Designing a nanobody against PilZ

The target is the pilus assembly protein PilZ from a Gammaproteobacteria bacterium; the sequence used may be a single domain of it. The site combines helix, strand and loop, and includes several aromatic side chains.

Target sequence: MAISVKPGILPYHISDRATLYRSYMPYLKYGGLFVEIDKPYQLGDEIFLLLTLIDEPEKIPIAGEIVWVTPVNAQNNHKAGIGIHFTDNNEFMVTLREKIARYIQEIDASSLTQTM

Starting nanobody: QVQLQESGGGLVQPGGSLRLSCAASGLTDSTPVMGWFRQAPGKEREFVAMILRSVGSTDYADSVKGRFTISRDNGKNTVYLQMDSLKPEDTAVYYCAAGGPPGYSFYEEDHVDSWGQGTQVTVSS

Co-folded model of the target and the binder:
């Protein structure tokens, strides 16, 4: 009763298209992001991500749920972080996924489609 | 270090089924993704299927969706690929793969951290 889990607010900046490409999880329903962070989170925790995306002028609020945790690992060189499953499918989130798709498509177009 | 061993490959007729297994050792909680790639003769190695170890979410290449099913043992480091309705174009060496962060990077062979030795699947009449 008095002990409840409140959603945490997590500010996060993805500064370039390559990082976005490596972080975006398209296979999750409504999408998801891997966020590099060294803090204790648990699977199923609710989280509120406040995303700064590349050079977009406004921060993007995202409701999500933690679907995996990569702990600190000195051996494997994997970045510690969390996988956040986006939980809303409102107008903002549709626009966000379209925007992400455009950023990622720009990478693909420059590497794949110049001959066609 | 992570070691992956595949088994279950073989020769099968079109429309048949095979089940591949991949036994992993040295995995930690920091290896969130396992999956399968394949390489047909004269082609580059391509993504087939993946599974998130923590929550069991899966994804598949469009060419195998609906015919192949990736799964894992509960609490074990073994991943399976059930391949049904096999076609001649599924003929390839199938590689078990394990890796880190699962964004678009895992769909690309260059970002896979560990590979098995491969197991041959041949589909022919």
């Amino acid at each position: 009763m008095a002990i409840s889990v409140k959603p945490g607010i997590l500010p996060y900046h993805i500064s370039d298209r390559a990082t976005l490409y490596r972080s975006y999880m398209p296979y999750l329903k409504y999408g998801g992001l891997f966020v590099e962070i060294d803090k204790p989170y648990q699977l199923g925790d609710e989280i509120f991500l406040l995303l700064t995306l590349i050079d977009e002028p406004e921060k993007i609020p995202i409701a999500g749920e933690i679907v995996w945790v990569t702990p600190v690992n000195a051996q494997n060189n994997h970045k510690a972080g969390i996988g956040i499953h986006f939980t809303d499918n409102n107008e903002f989130m549709v626009t966000l996924r379209e925007k992400i798709a455009r950023y990622i498509q720009e990478i693909d177009a420059s590497s794949l489609t110049q001959t066609m | 270090q992570v070691q992956l061993q595949e088994s279950g490959g073989g020769l099968v007729q079109p429309g048949g089924s095979l089940r591949l297994s991949c036994a992993a050792s040295g995995l930690t909680d920091s290896t969130p993704v396992m999956g399968w790639f394949r390489q047909a003769p004269g082609k580059e190695r391509e993504f087939v299927a993946m599974i998130l170890r923590s929550v069991g979410s899966t994804d598949y290449a469009d060419s195998v969706k609906g015919r192949f099913t990736i799964s894992r043992d509960n609490g074990k480091n073994t991943v399976y690929l059930q391949m049904d309705s096999l076609k001649p174009e599924d003929t390839a060496v199938y590689y078990c793969a394990a890796g880190g962060p699962p964004g678009y990077s895992f769909y690309e062979e260059d970002h896979v951290d560990s590979w098995g030795q491969g197991t041959q699947v041949t589909v022919s009449s």

Every structure and every effect on binding described here comes from computation, not measurement. Residues are numbered sequentially along each chain, without an antibody numbering scheme.

At the start, the nanobody's CDR1 lies against target W68 and P71, and its CDR2 against target Y27, V67 and W68. CDR3 spans the site from target Y21 to H78. Each trial makes substitutions in the incumbent, the best design so far, and is compared with it.

Trial 1. Problem: True or false: the L52F/D113P variant is predicted to bind less tightly than the incumbent. Solution: True, and the incumbent stays. Binder L52 in CDR2 rests on target Y27 and W68, while D113 in CDR3 hydrogen-bonds to target H78. Phenylalanine adds bulk and proline cannot supply that side-chain bond, but the variant cannot be placed reliably on the target, so either substitution may be responsible.

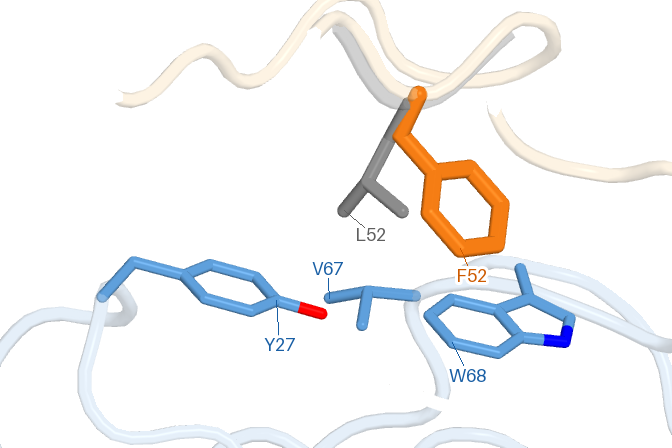
L52F laid onto the earlier design's pose near target Y27, V67 and W68, with the old side chain gray, the new one orange and target residues blue. Dashes in these pictures mark polar contacts in a single prediction; only those that persist from model to model count as bonds in the text.

Trial 2. Problem: Is predicted binding preserved, improved or reduced following G100H/F106G/E108D, all in CDR3? Solution: Improved, and this becomes the incumbent. Binder G100 only grazes target H78, whereas histidine packs against target T70 and H78 and hydrogen-bonds to the latter. Binder position 106 makes no lasting contact either way, and 108 remains marginal. The pose shifts, bringing binder S30, P101 and S105 onto target P71, W68 and Y21, respectively, while some earlier packing disappears. The histidine is a plausible contributor, though its effect is not isolated.

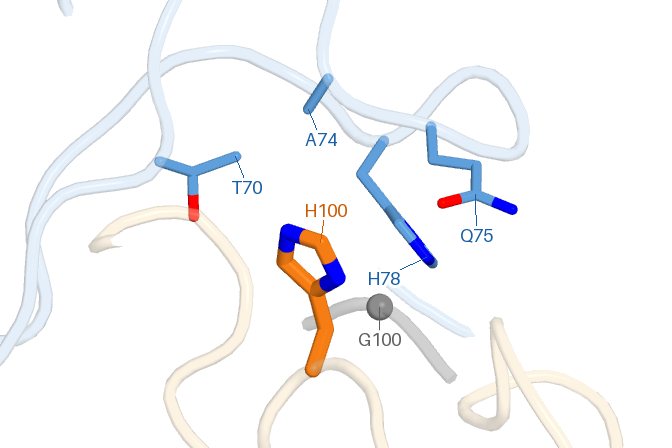
G100H beside target T70, A74, Q75 and H78.

Trial 3. Problem: Is the Y104F variant predicted to be a stronger or weaker binder than the incumbent? Solution: Weaker, so it is dropped. Binder Y104 in CDR3 nestles among target Y21, Y24, P26 and I104, with backbone hydrogen bonds to Y21 and Y24. Phenylalanine keeps the packing but loses the bond to Y24, and binder P102 no longer rests on target Y27. The hydroxyl may help seat the ring and its loop.

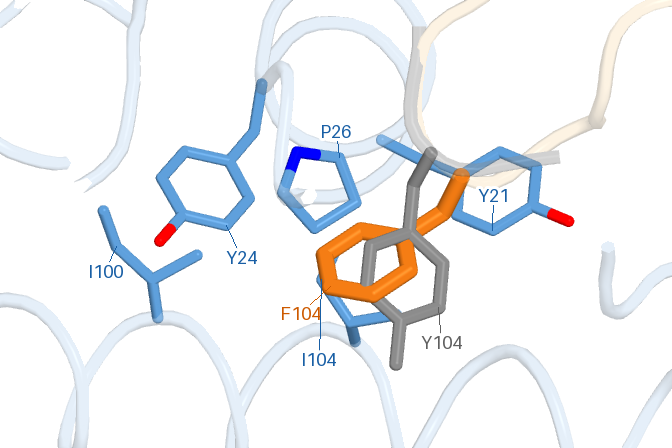
Y104F among target Y21, Y24, P26, I100 and I104.

Trial 4. Problem: What happens to predicted binding if we go with L52I/Y107F/H111Y? Solution: It is roughly unchanged, and the incumbent stays. Binder position 52 goes from light contact with target Y27, L28 and W68 to firmer packing on Y27 alone. In CDR3, position 107 stays clear of the target, while 111 trades packing on target T115 for a brush with R22. Small gains and losses may cancel.

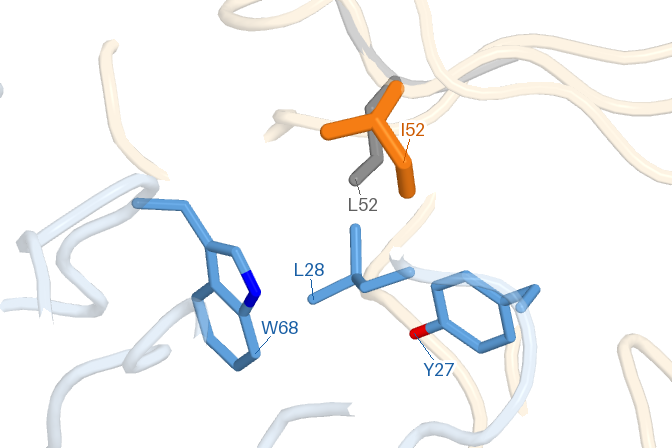
L52I near target Y27, L28 and W68.

Trial 5. Problem: Determine whether the L52I/P102G variant retains, exceeds or falls short of the incumbent's predicted binding. Solution: It exceeds it, and both substitutions are carried forward. Binder I52 makes the same light contacts as leucine. In CDR3, P102 packs on target Y27 and hydrogen-bonds to it through the backbone; glycine gives this up and merely skims target Y21 and R22. However, binder S54 and S57 now pack on target V67 and L28, and binder H100 gains a hydrogen bond to target T70. A more flexible loop may let its neighbours settle, although glycine is not tested alone.

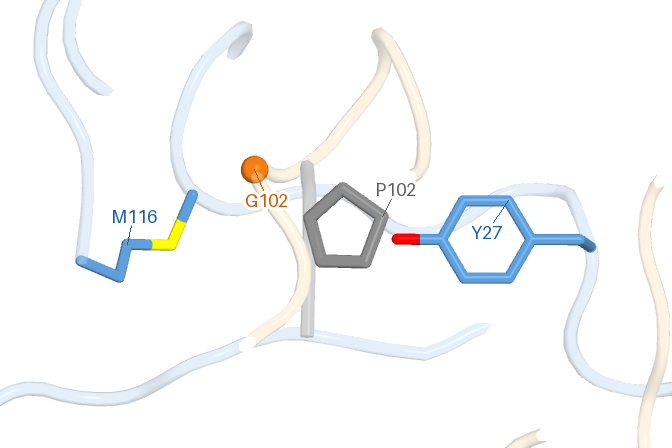
P102G near target Y27 and M116.

Trial 6. Problem: Does D113T make the nanobody stick better in the model? Solution: No, predicted binding worsens, and D113 stays. The binder's aspartate hydrogen-bonds to target N76 and H78, while threonine makes no stable contact. Binder H100 also loses its hold on target T70, and S54 its packing on target V67. The carboxylate seems to suit this polar loop, accepting hydrogen bonds that threonine does not reproduce.

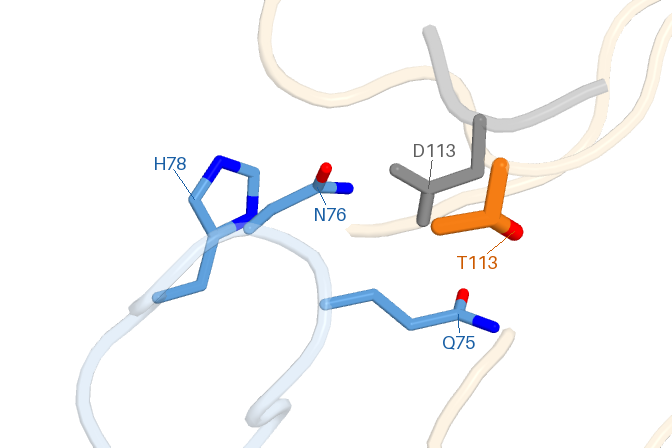
D113T beside target Q75, N76 and H78.

Trial 7. Problem: True or false: the M50L/Y104L/S105D variant is predicted to bind less tightly than the incumbent. Solution: True, by a wide margin, so it is set aside. In the binder's CDR2, L50 packs on target Y27 as methionine does. Binder L104 keeps the backbone bonds but loses packing on target Y24, and D105 has less contact with target Y21 than serine. New contacts form with target R22 and Y27, while packing on L28, L43 and V67 goes. Losing the aromatic ring is a likely cost, though the other substitutions may share the blame.

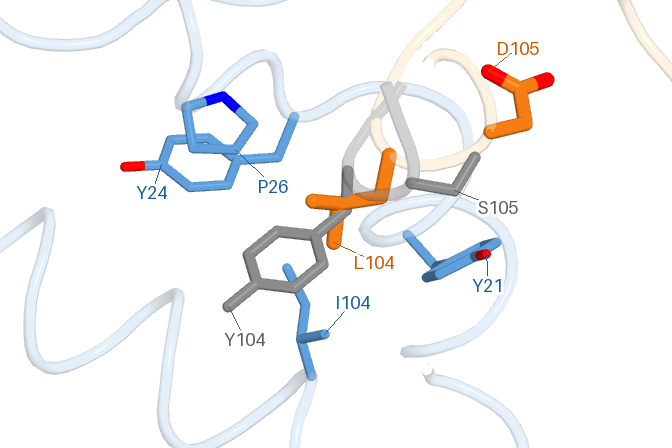
Y104L/S105D among target Y21, Y24, P26 and I104.

Trial 8. Problem: Is predicted binding preserved, improved or reduced following Y107F? Solution: Improved, giving a new incumbent. Neither ring at this CDR3 position makes lasting contact with the target, and binder S54 actually loses its packing on target V67. The contacts do not explain the gain.

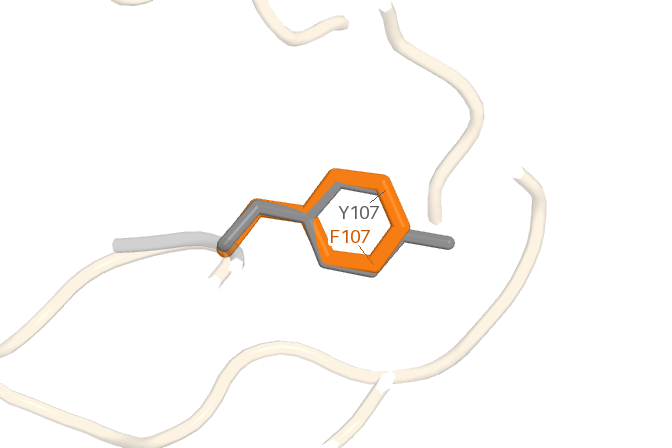
Y107F, with no target residue close enough to be drawn.

Trial 9. Problem: Is the Y104S/G106E variant predicted to be a stronger or weaker binder than the incumbent? Solution: Far weaker, and it is discarded. Serine removes the binder's ring from between target Y21, Y24, P26 and I104, while glutamate adds bulk and charge where binder G106 grazes target Y27. No dependable pose emerges. An emptied pocket is a reasonable suspect, but either substitution could matter.

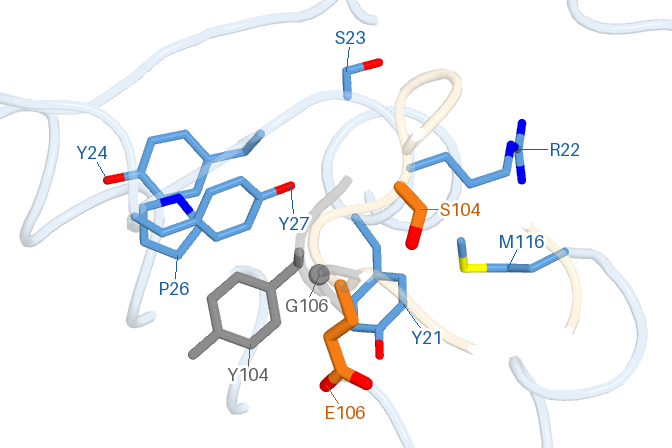
Y104S/G106E laid onto the earlier design's pose near target Y21, Y24, P26 and Y27.

Trial 10. Problem: What happens to predicted binding if we go with S57D? Solution: Very little, so the incumbent keeps serine. Both residues at this CDR2 position pack on target L28, and aspartate adds hydrogen bonds to target H85 and the backbone of K29. The cost of stripping water from a charged group may offset those bonds.

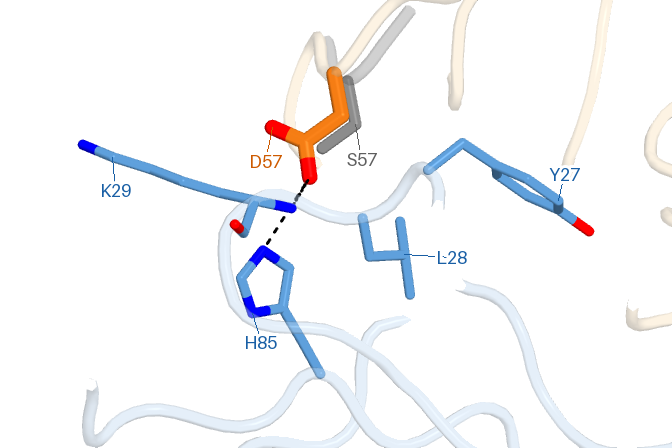
S57D beside target Y27, L28, K29 and H85.

Trial 11. Problem: Determine whether the H111L variant retains, exceeds or falls short of the incumbent's predicted binding. Solution: It retains it, and the incumbent stands. Binder H111 now packs on target H78, and leucine does likewise. This contact apparently needs neither a ring nor a polar group.

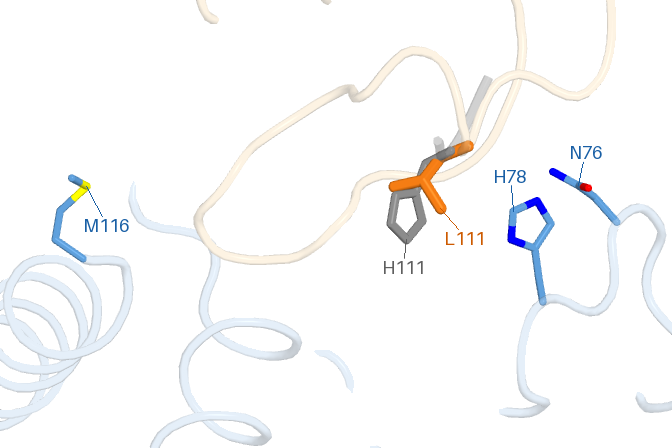
H111L near target N76, H78 and M116.

Trial 12. Problem: Does P32K/Y104S/V112I make the nanobody stick better in the model? Solution: No, predicted binding is much worse, and nothing is kept. Binder P32 in CDR1 rests on target W68, Y104 fills its pocket, and V112 in CDR3 just reaches target N76. The variant's placement is too uncertain to give new contacts. It alters packing at separate parts of the site, so no single substitution can be blamed.

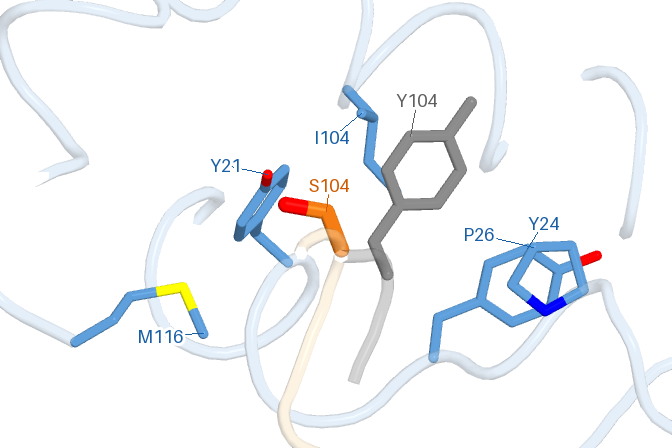
Y104S laid onto the earlier design's pose among target Y21, Y24, P26 and I104.

Trial 13. Problem: True or false: the P32D variant is predicted to bind less tightly than the incumbent. Solution: True, far less tightly, so proline stays. Aspartate still packs on target W68, but binder H100 loses its contacts with target T70, and D113 its packing on target Q75. Proline's rigid, nonpolar ring probably suits the tryptophan better than a charged group and may help position the adjacent CDR3.

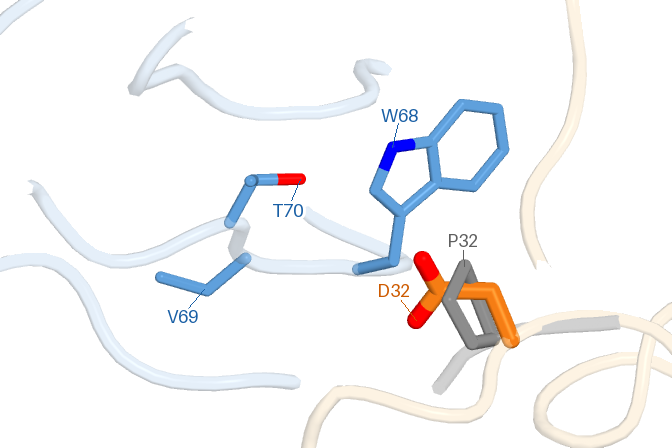
P32D beside target W68, V69 and T70.

Trial 14. Problem: Is predicted binding preserved, improved or reduced following S30K/G102W/S105T? Solution: Greatly reduced, and the incumbent stays. Binder K30 in CDR1 loses serine's packing on target P71. Binder W102 packs on target R22, which glycine only skims, and T105 keeps the contact with target Y21. Other contacts form with target W68 and R22, but binder H100 loses its hydrogen bond to target T70. The bulky tryptophan may displace CDR3, though the lysine or threonine could also contribute.

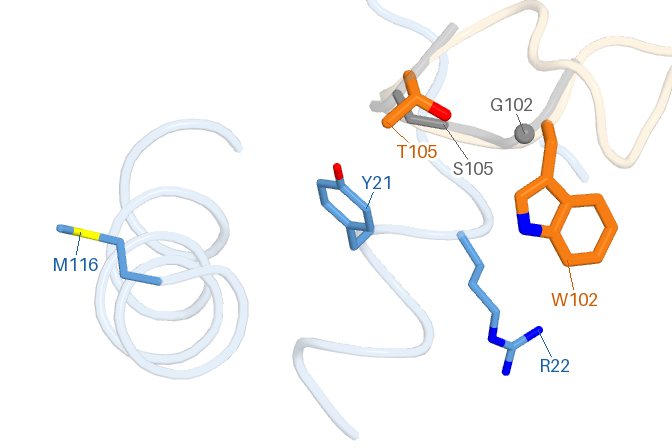
G102W/S105T near target Y21, R22 and M116.

Trial 15. Problem: Is the Y104K variant predicted to be a stronger or weaker binder than the incumbent? Solution: Much weaker, and tyrosine stays. With lysine, the model finds no convincing placement for the binder. A flexible, charged chain is probably a poor replacement for a flat ring among target Y21, Y24, P26 and I104.

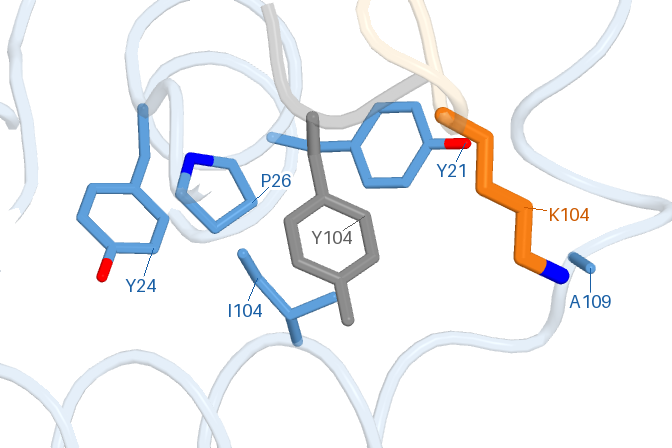
Y104K laid onto the earlier design's pose near target Y21, Y24, P26 and I104.

Trial 16. Problem: What happens to predicted binding if we go with Y104H? Solution: It becomes far weaker, so the substitution is dropped. Histidine packs on target Y21, R22 and P26 and hydrogen-bonds with the backbone of R22 and Y24, but loses tyrosine's packing on Y24 and target I104. Binder I52 gains packing on target W68, while S105 leaves target Y21 and the bonds from binder H100 to target T70 and D113 to target H78 disappear. A smaller, more polar ring seems unable to fill the pocket.

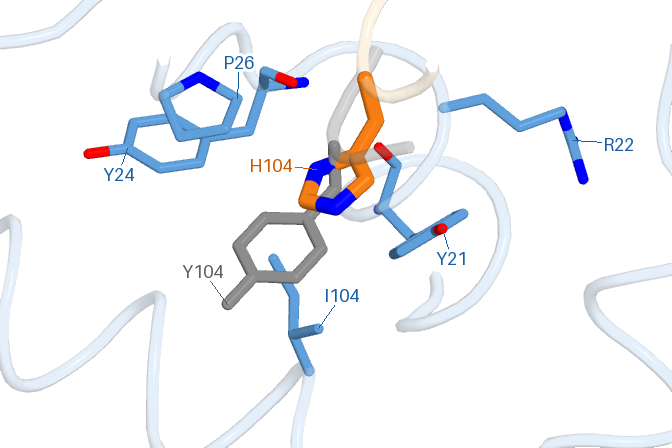
Y104H among target Y21, R22, Y24, P26 and I104.

Trial 17. Problem: Determine whether the S30G variant retains, exceeds or falls short of the incumbent's predicted binding. Solution: It retains it, and the incumbent is unchanged. Binder S30 packs on target P71, whereas glycine only brushes target V69. The serine's contact appears to contribute little.

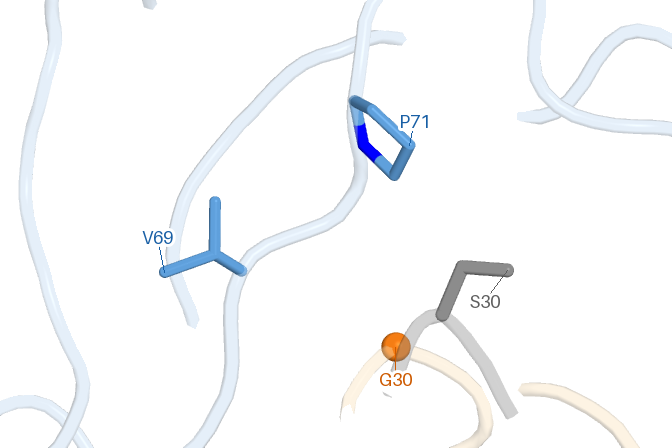
S30G near target V69 and P71.

The best design is the incumbent from trial 8, carrying L52I/P102G/G100H/F106G/E108D/Y107F. It is predicted to bind far better than the starting nanobody, and its interface is modelled with confidence.

Final nanobody: QVQLQESGGGLVQPGGSLRLSCAASGLTDSTPVMGWFRQAPGKEREFVAMIIRSVGSTDYADSVKGRFTISRDNGKNTVYLQMDSLKPEDTAVYYCAAGHPGGYSGFDEDHVDSWGQGTQVTVSS

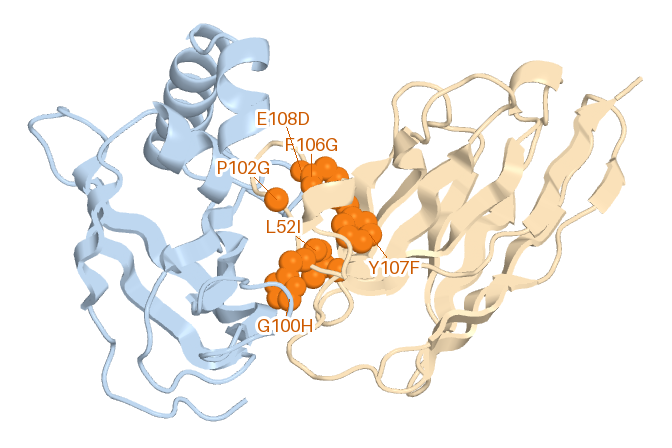
The whole final complex, with the target pale blue, the binder pale orange and side chains that differ from the start shown as orange spheres.

What does this target want from a binder? The predictions most clearly favor tyrosine at binder position 104, packed among target Y21, Y24, P26 and I104 and secured by backbone hydrogen bonds. Even phenylalanine falls short, and every variant with a smaller or charged residue there fares far worse. They also favor proline at binder position 32 against target W68, and aspartate at 113 to hydrogen-bond with target N76 and H78.

Histidine at binder position 100, bridging target T70 and H78, and glycine at 102 both belong to improved designs, although neither is tested alone. Phenylalanine is favored at 107 without a direct contact to explain it. CDR2 completes the interface, with binder M50 and D59 on target Y27, S57 on L28, and S54 and V55 at V67.

The predictions leave some freedom at binder positions 30, 57 and 111, where glycine, aspartate and leucine, respectively, change little. They argue against replacing binder Y104, putting charge at 32 or removing the carboxylate at 113, and against assuming that extra contacts alone make a better design.